The binder, an antibody Fv, covered a largely helical face of an Actinomycetes UPF0033 domain-containing protein, along with a neighbouring glycine-rich loop. All structures here were modelled, and binding effects were predicted from those models rather than measured.

Target sequence: MTPAAMIPAAVCDGGALDCGGGLLIAIRRALSGIAVGEILEIRSQAPSVAIDLPAWCDLAGHPLEQVGRSESTASYFVRRGR

Starting design: VH: DVQLVESGGGLVQPGGSLRLSCTVSGITFDSYLTTWVRQAPGKGLEYIGYITDLGWINYADSVKGRFTISKDTSKNTVYLQMNSLRAEDTAVYYCARNSSETGSWYLWGQGTLVTVSS VL: DIQMTQSPSTLSASVGDRVTITCQSSQNIGNNYYLSWYQQKPGKAPKLLIYWTSSLQSGVPSRFSGSGSGTEFTLTISSLQPDDFATYYCAGGLRIFLLTFGQGTKLEIK

A model of the two together, with the target as the first chain:
């Protein structure tokens, strides 16, 4: 049973990119395009993102609100905190 | 000024244990990620692991299962618990602070020497 | 795993020389976000010089510069000063907080 869906203001499809391989730059650009308090959905097929993104969100002050999985893709719902 | 200060290094026998501390000196209001990096005598730098404010932790494969990173926020201190020490663990151990903006180690402690020898 | 290979291992140069140190990654590391350069003197902790491949850290002299993309990255010192004789490390990878250091380049007085 999935939690109630969060409505994202934008979607970032990272494909197979690792955070250090270009995904984080795309995430930062996408976050700058939404308002503080809004949600960015990040879609990823890279297993390393499950480790790196929560750590970055903690450090950067953008709460990771929800993680969903569908087949080979994970969706990360990140709130712009600042 | 914010400074990182490592302590707890010393001489230990193979198979022994040692706990290192990394204490923040000065006032900080930002979130931070503390990383342990070591350097064997005459050798290069080697990543060990990190811990974030909320307690997300990662380790290098070379130390996984033997080393544990923890923190005590009331003391502004991060610990490195080293168990089952080996001669190849002899090194200067640094703690360093990462930035979400640069992703780089912009602030380093002075290091503490650990010598593993009989 | 990503390997970072520096060249040369040792470089001899004179004050005033232009020097270039190369760091090569075993895989393409994309848009250079987590490629950084560090200076280390004997008995001291490393000091950050360059982040994001080419961005100069605050307080670092402008004679230091970085460039590169994909698999090859360089650190350049445009005119060596006495204070620049040290060991230099690159660090990079595909993970943002799990970086691989190069083996180091020792820059010595000729």
């Amino acid at each position: 049973m999935t939690p109630a869906a969060m409505i994202p203001a934008a979607v970032c499809d990272g494909g197979a990119l690792d955070c250090g391989g270009g995904l984080l730059i795309a995430i930062r650009r996408a976050l700058s395009g939404i308002a503080v308090g809004e949600i960015l959905e990040i879609r990823s097929q890279a297993p390393s993102v499950a480790i790196d993104l929560p750590a970055w969100c903690d450090l950067a002050g953008h709460p990771l609100e929800q993680v969903g999985r569908s087949e080979s893709t994970a969706s990360y719902f990140v709130r712009r905190g600042r | 000024d914010v400074q990182l200060v490592e302590s707890g290094g010393g001489l230990v026998q193979p198979g022994g244990s040692l706990r290192l501390s990394c204490t923040v000196s000065g006032i900080t209001f930002d979130s931070y990620l503390t990383t342990w990096v070591r350097q064997a005598p005459g050798k290069g730098l080697e990543y060990i692991g990190y811990i974030t404010d909320l307690g997300w932790i990662n380790y290098a494969d070379s130390v996984k299962g033997r080393f544990t990173i923890s923190k005590d926020t009331s003391k502004n201190t991060v610990y490195l618990q080293m168990n089952s020490l080996r001669a190849e663990d002899t090194a200067v151990y640094y703690c360093a602070r990462n930035s979400s903006e640069t992703g780089s180690w912009y602030l380093w402690g002075q290091g503490t020497l650990v010598t593993v020898s009989s | 795993d990503i390997q970072m290979t520096q060249s040369p291992s040792t470089l001899s140069a004179s004050v005033g020389d232009r020097v270039t140190i190369t760091c090569q990654s075993s895989q393409n590391i994309g848009n250079n976000y987590y490629l950084s350069w560090y200076q280390q003197k004997p008995g001291k902790a490393p000091k950050l010089l360059i982040y994001w491949t080419s961005s100069l850290q605050s307080g670092v002299p402008s004679r230091f510069s970085g460039s590169g993309s994909g698999t090859e990255f360089t650190l350049t010192i445009s005119s060596l000063q006495p204070d620049d004789f040290a060991t230099y490390y690159c660090a990079g990878g595909l993970r943002i907080f799990l970086l691989t250091f190069g083996q180091g380049t020792k820059l010595e007085i000729k």

Numbering is sequential along each chain. Binder residues are marked VH or VL, and unmarked residues are the target's. Initially, VH lay mainly over the helix from I51 to A60, while VL reached that helix, the D18 to G21 loop, and L24 and I25.

## Design 1: VL Y33N

The VL Y33N variant's predicted interaction was stronger than the starting design's. The CDR-L1 tyrosine had rested against L24 and I25, whereas asparagine only grazed G20. VH E101 reached R28, but VH S100 lost its backbone hydrogen bond there, and packing on I25 and W56 diminished. These contacts did not readily explain the gain. This became the working design.

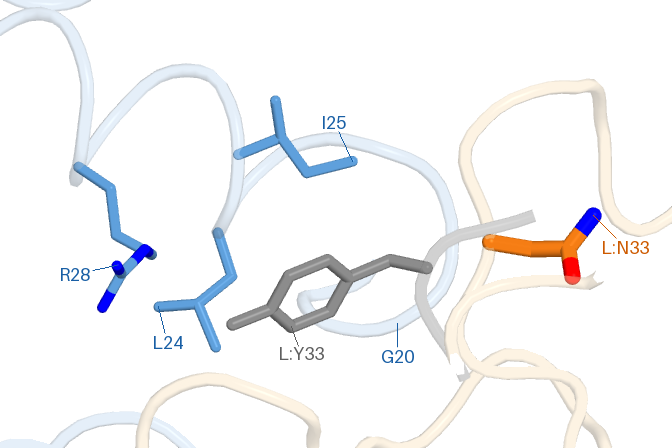
VL Y33N near target G20, L24, I25 and R28, with the old side chain gray, the new one orange and target residues blue. Throughout, dashed lines are the polar contacts of just the one model drawn; the text goes by what most predictions agree on, which may be fewer bonds.

## Design 2: VH E101N, VL L94H

Following VH E101N and VL L94H, predicted binding was sharply reduced. Histidine kept the CDR-L3 leucine's contact with D18 and its backbone hydrogen bonds to G20 and G21. In CDR-H3, asparagine scarcely reached R28, where glutamate had packed. Losing a negative charge beside that arginine may have hurt, but neither substitution was isolated.

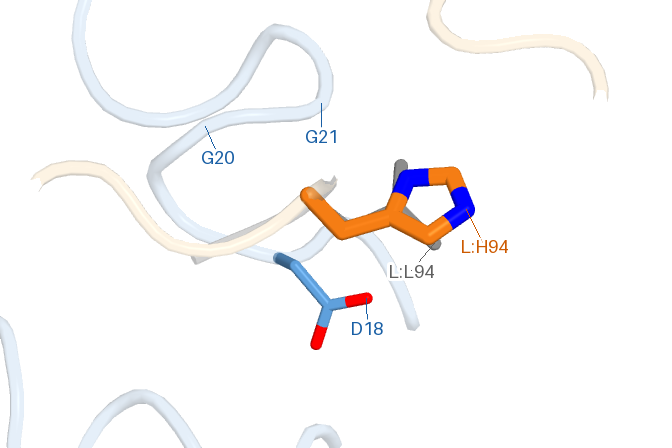
VL L94H beside target D18, G20 and G21.

## Design 3: VH D30E, VH T52H

With VH D30E and VH T52H, the Fv became a far weaker predicted binder, with no reliable placement on the target. VH D30 had made no consistent contact, but VH T52 in CDR-H2 had touched A55 and hydrogen-bonded to D58. A histidine ring might not fit that close-packed spot, making it the likelier culprit.

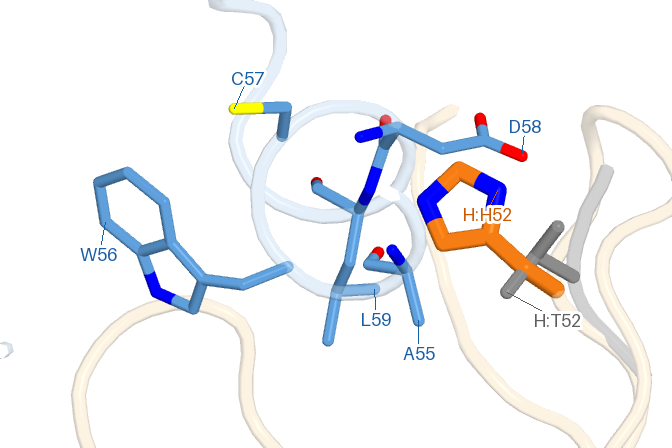
VH T52H, laid onto the earlier design's pose, near target A55, W56, D58 and L59.

## Design 4: VH N98L, VL Y34E

The affinity of the VH N98L, VL Y34E variant was estimated to be far below the working design's. Leucine in CDR-H3 packed against L59, which asparagine had only brushed. Glutamate in CDR-L1 formed a salt bridge with R28 but gave up tyrosine's contacts with G20 and L24, and VH T52 stopped packing on D58. The new charge pair evidently could not offset whatever the two substitutions cost.

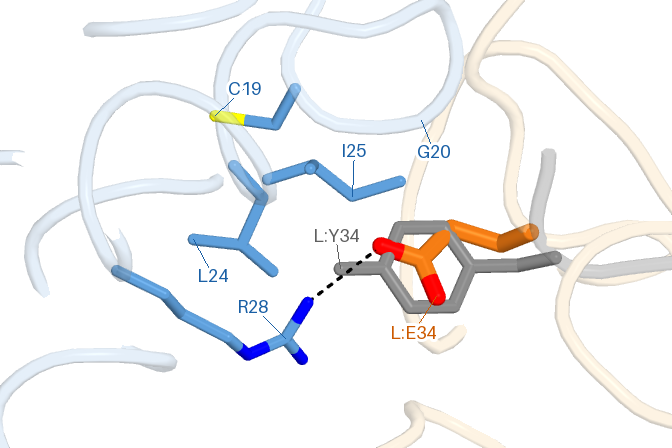
VL Y34E near target G20, L24 and R28.

## Design 5: VH L33I

The modelled interaction of the VH L33I variant lost much of the working design's strength. The CDR-H1 leucine had packed against L59, which isoleucine hardly reached. VH W56 also lost its packing on D58, and VH S100 its backbone hydrogen bond to W56. Since the two side chains are isomers, shape was probably decisive: isoleucine branches closer to the backbone.

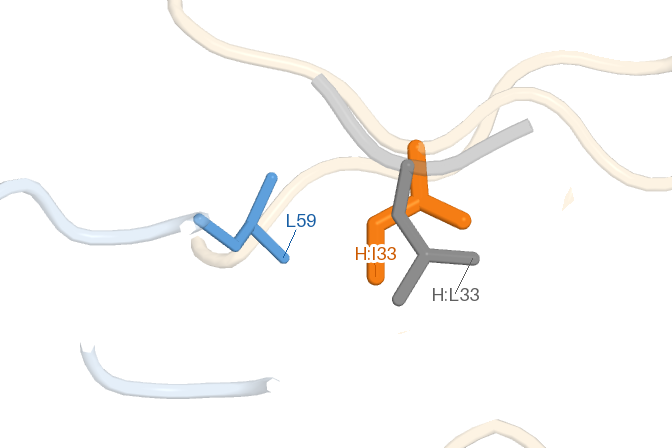
VH L33I beside target L59.

## Design 6: VH D53N, VL I96P

After VH D53N and VL I96P, predicted binding fell steeply. Asparagine retained the CDR-H2 aspartate's backbone hydrogen bond to D58. Proline touched C19 and D52 as well as isoleucine's partner L24, although VH contacts with A55 and R28 disappeared. Proline may have constrained CDR-L3 unfavorably, but the contacts left the cause unclear.

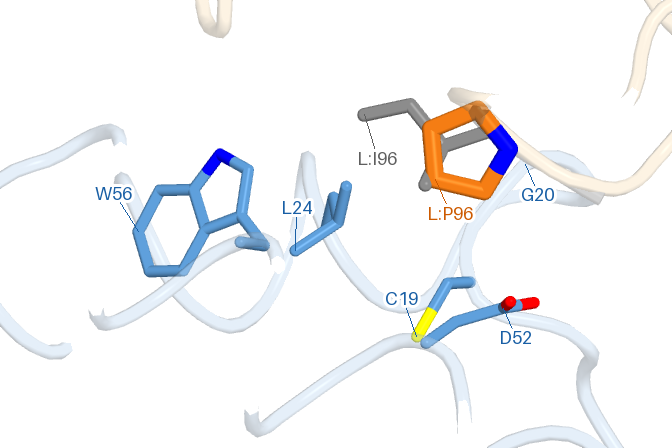
VL I96P near target C19, L24 and D52.

## Design 7: VH Y32D, VL F97S

Once VH Y32D and VL F97S were introduced, the Fv was predicted to bind far more weakly, and its position became uncertain. VH Y32 had only skimmed L59, while VL F97 in CDR-L3 had covered A55, W56 and L59. Serine could hardly fill that hydrophobic patch, and a charge near L59 may have added to the penalty.

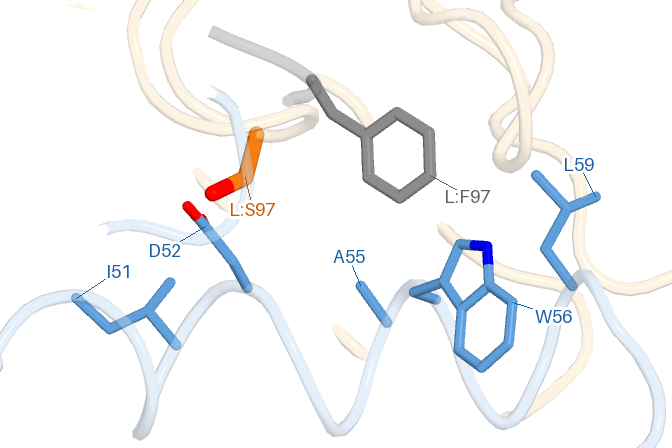
VL F97S, laid onto the earlier design's pose, near target A55, W56 and L59.

## Design 8: VH S100M, VL L94Y

Estimated affinity with VH S100M and VL L94Y was much lower than the working design's, and no dependable binding mode emerged. The CDR-H3 serine had nestled against L59 and A60 with a backbone hydrogen bond to W56, while the leucine had lain along D18, G20 and G21. Either larger replacement could have crowded these close backbone approaches.

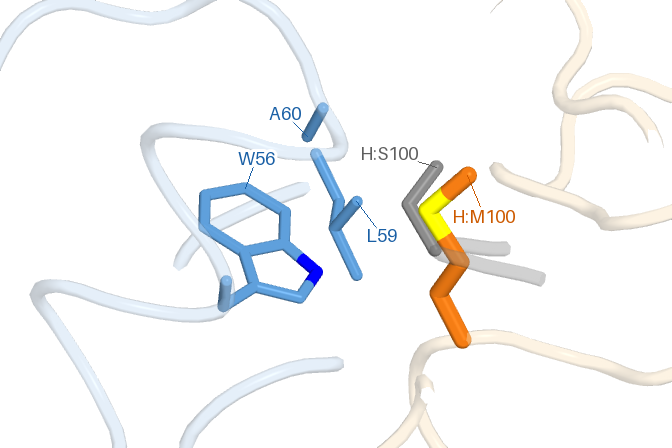
VH S100M beside target W56, L59 and A60.

## Design 9: VH L54K, VL Y34F

The VH L54K, VL Y34F variant roughly kept the working design's predicted strength. Lysine in CDR-H2 preserved leucine's packing and backbone hydrogen bond at D58, without forming a salt bridge. Phenylalanine held L24 but lost G20, and VL W52 replaced VH E101 against R28. The tyrosine hydroxyl seemed dispensable, though neither substitution was kept.

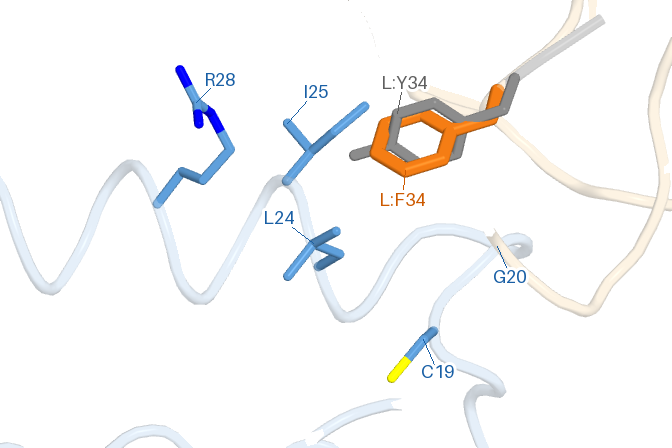
VL Y34F near target G20, L24 and R28.

## Design 10: VH S100L

Following VH S100L, predicted binding dropped heavily, and the Fv could not be placed reliably. This time the serine beside W56, L59 and A60 was replaced on its own. Together with the methionine result, that suggested too little room for a large side chain, even a hydrophobic one among hydrophobic neighbours.

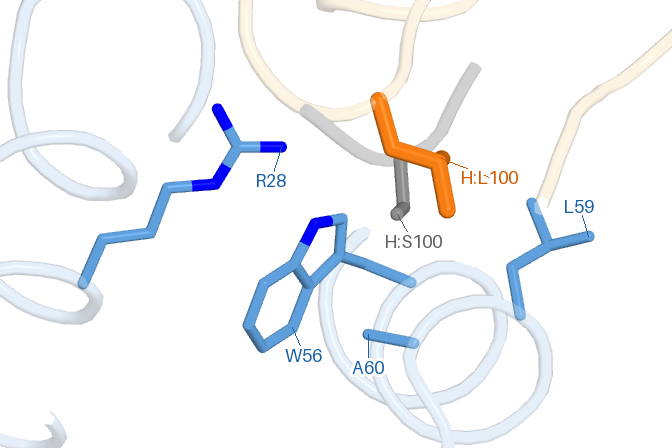
VH S100L near target R28, W56, L59 and A60.

## Design 11: VH S31Y

With VH S31Y, the Fv was predicted to be neither a tighter nor a weaker binder. Tyrosine kept the CDR-H1 serine's contact with L59 and extended to G61 and R82, while VH D30 gained a salt bridge with R82. These peripheral contacts apparently added little, and the working design was unchanged.

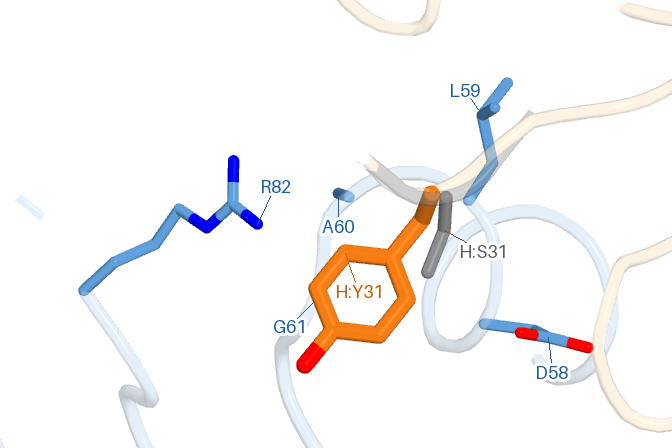
VH S31Y near target L59, G61 and R82.

## Design 12: VH W56R, VL L98I

The affinity of the VH W56R, VL L98I variant was estimated to exceed the working design's. Tryptophan in CDR-H2 had lain across P54, A55 and D58. Arginine gave up A55 but added a salt bridge to D58, and VH S100 regained its backbone hydrogen bond to R28. Isoleucine just brushed D52, where leucine had no consistent contact. Arginine's combination of packing and complementary charge was the likelier benefit, though it was not tested alone. Both substitutions were carried forward.

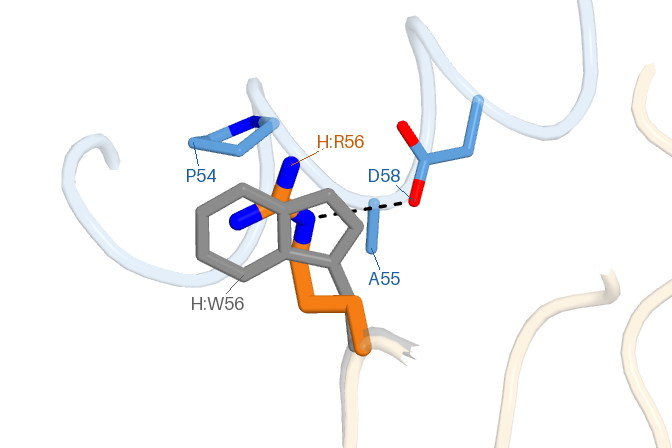
VH W56R beside target P54, A55 and D58.

## Design 13: VH S31Y, VH D53S

The VH S31Y, VH D53S variant gained predicted strength over the working design. Tyrosine again kept L59 and reached G61. Serine lightly touched D58, where aspartate had lacked a stable contact, and VL N32 traded packing on I25 for a backbone hydrogen bond with G22. Because VH S31Y had been neutral earlier, removing a negative charge near D58 plausibly helped, but the background had also changed. Both substitutions joined the working design.

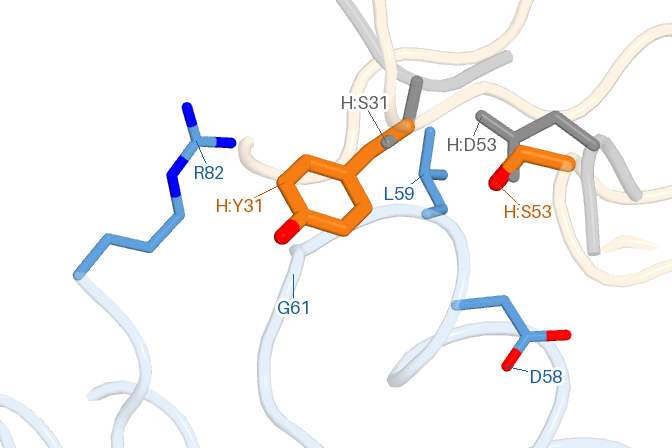
VH S31Y and VH D53S near target D58, L59, G61 and R82.

## Design 14: VH S53D, VH L54I

After VH S53D and VH L54I, predicted binding was reduced. Contacts changed little: aspartate grazed D58 as serine had, and isoleucine packed there as leucine had. Renewed repulsion from D58 would fit the previous result, although isoleucine's different branching could also have contributed.

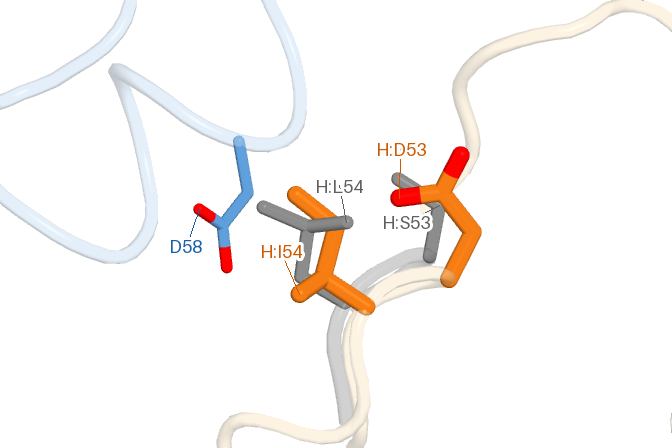
VH S53D and VH L54I beside target D58.

## Design 15: VH Y50F, VH E101R

With VH Y50F and VH E101R, the Fv was expected to bind about as tightly as the working design, which stayed in place. Phenylalanine met A55 just as the CDR-H2 tyrosine had. Arginine packed against R28, replacing glutamate's backbone hydrogen bond. Tolerance of this charge reversal argued against lost charge alone explaining design 2.

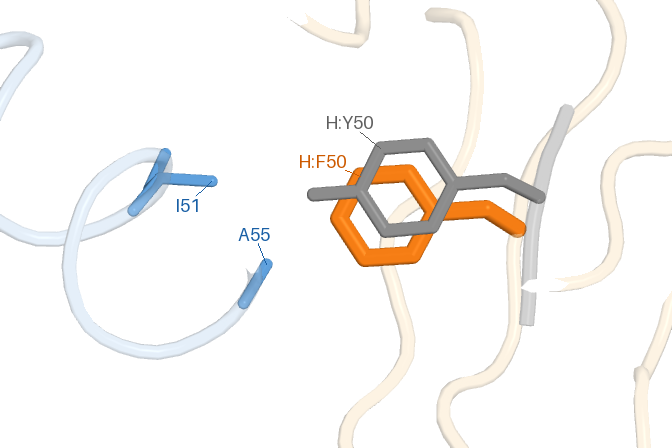
VH Y50F beside target I51 and A55.

## Design 16: VL Y34H

The VL Y34H variant's estimated affinity was close to the working design's, and it was not adopted. Histidine lost tyrosine's contacts with L24 and I25 but stayed against G20, adding a backbone hydrogen bond. VL W52 picked up I25, while VL N32 lost its bond to G22. Gains and losses may have balanced.

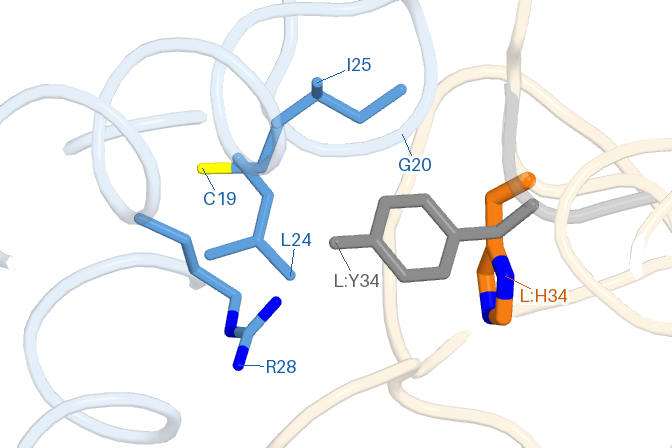
VL Y34H near target G20, L24 and I25.

## Design 17: VH L54A

The VH L54A variant's modelled interaction about matched the working design's, so leucine stayed. Alanine still packed against D58, suggesting that the outer part of leucine's side chain contributed little.

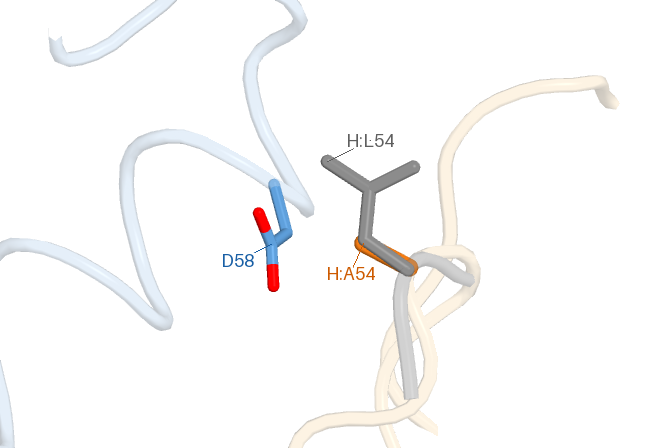
VH L54A beside target D58.

## Design 18: VH Y31D, VL I98S

Following VH Y31D and VL I98S, predicted binding weakened. Aspartate exchanged tyrosine's packing on L59 and G61 for a salt bridge with R82. Neither residue at VL 98 contacted the target consistently. Losing cover over L59 may have outweighed the salt bridge, or serine may have unsettled CDR-L3.

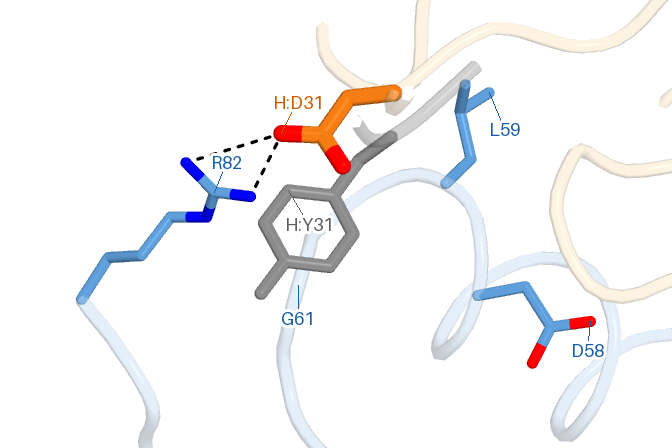
VH Y31D near target L59, G61 and R82.

## What the predictions favored

Design 13 was the best overall, with a confidently modelled interface and far stronger predicted binding than the start. It carried VH S31Y, VH D53S, VH W56R, VL Y33N and VL L98I.

Final design: VH: DVQLVESGGGLVQPGGSLRLSCTVSGITFDYYLTTWVRQAPGKGLEYIGYITSLGRINYADSVKGRFTISKDTSKNTVYLQMNSLRAEDTAVYYCARNSSETGSWYLWGQGTLVTVSS VL: DIQMTQSPSTLSASVGDRVTITCQSSQNIGNNNYLSWYQQKPGKAPKLLIYWTSSLQSGVPSRFSGSGSGTEFTLTISSLQPDDFATYYCAGGLRIFILTFGQGTKLEIK

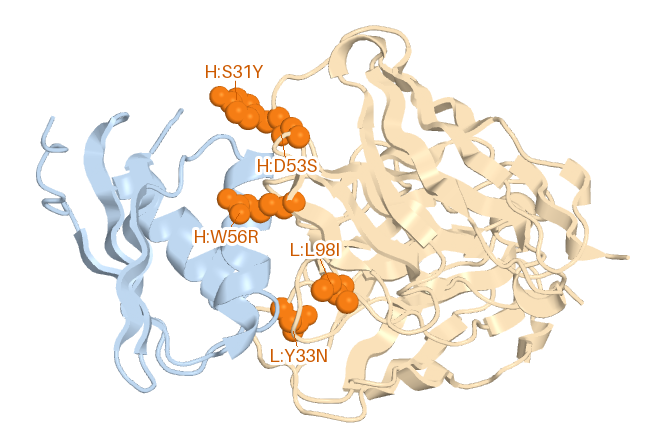
The final complex, with the target pale blue, the binder pale orange and side chains that differ from the start as orange spheres.

The predictions favored hydrophobic cover over A55, W56 and L59, supplied by leucine at VH 33 and phenylalanine at VL 97, with a small serine at VH 100. Around D58, they favored threonine at VH 52, serine at VH 53 and arginine at VH 56, though these were only tested in pairs with other substitutions. VL R95 paired with D52 but was never varied, and VL L94 and VL I96 held the glycine-rich loop. VL 33 did better with asparagine than tyrosine, VL 34 accepted other aromatic rings, and VH 54 tolerated alanine.

The clearest things to avoid were bulk at VH 100 and isoleucine at VH 33. Paired substitutions also cautioned against a ring at VH 52, proline at VL 96, a small polar residue at VL 97, negative charge beside D58, and trading hydrophobic packing for salt bridges to R28 or R82.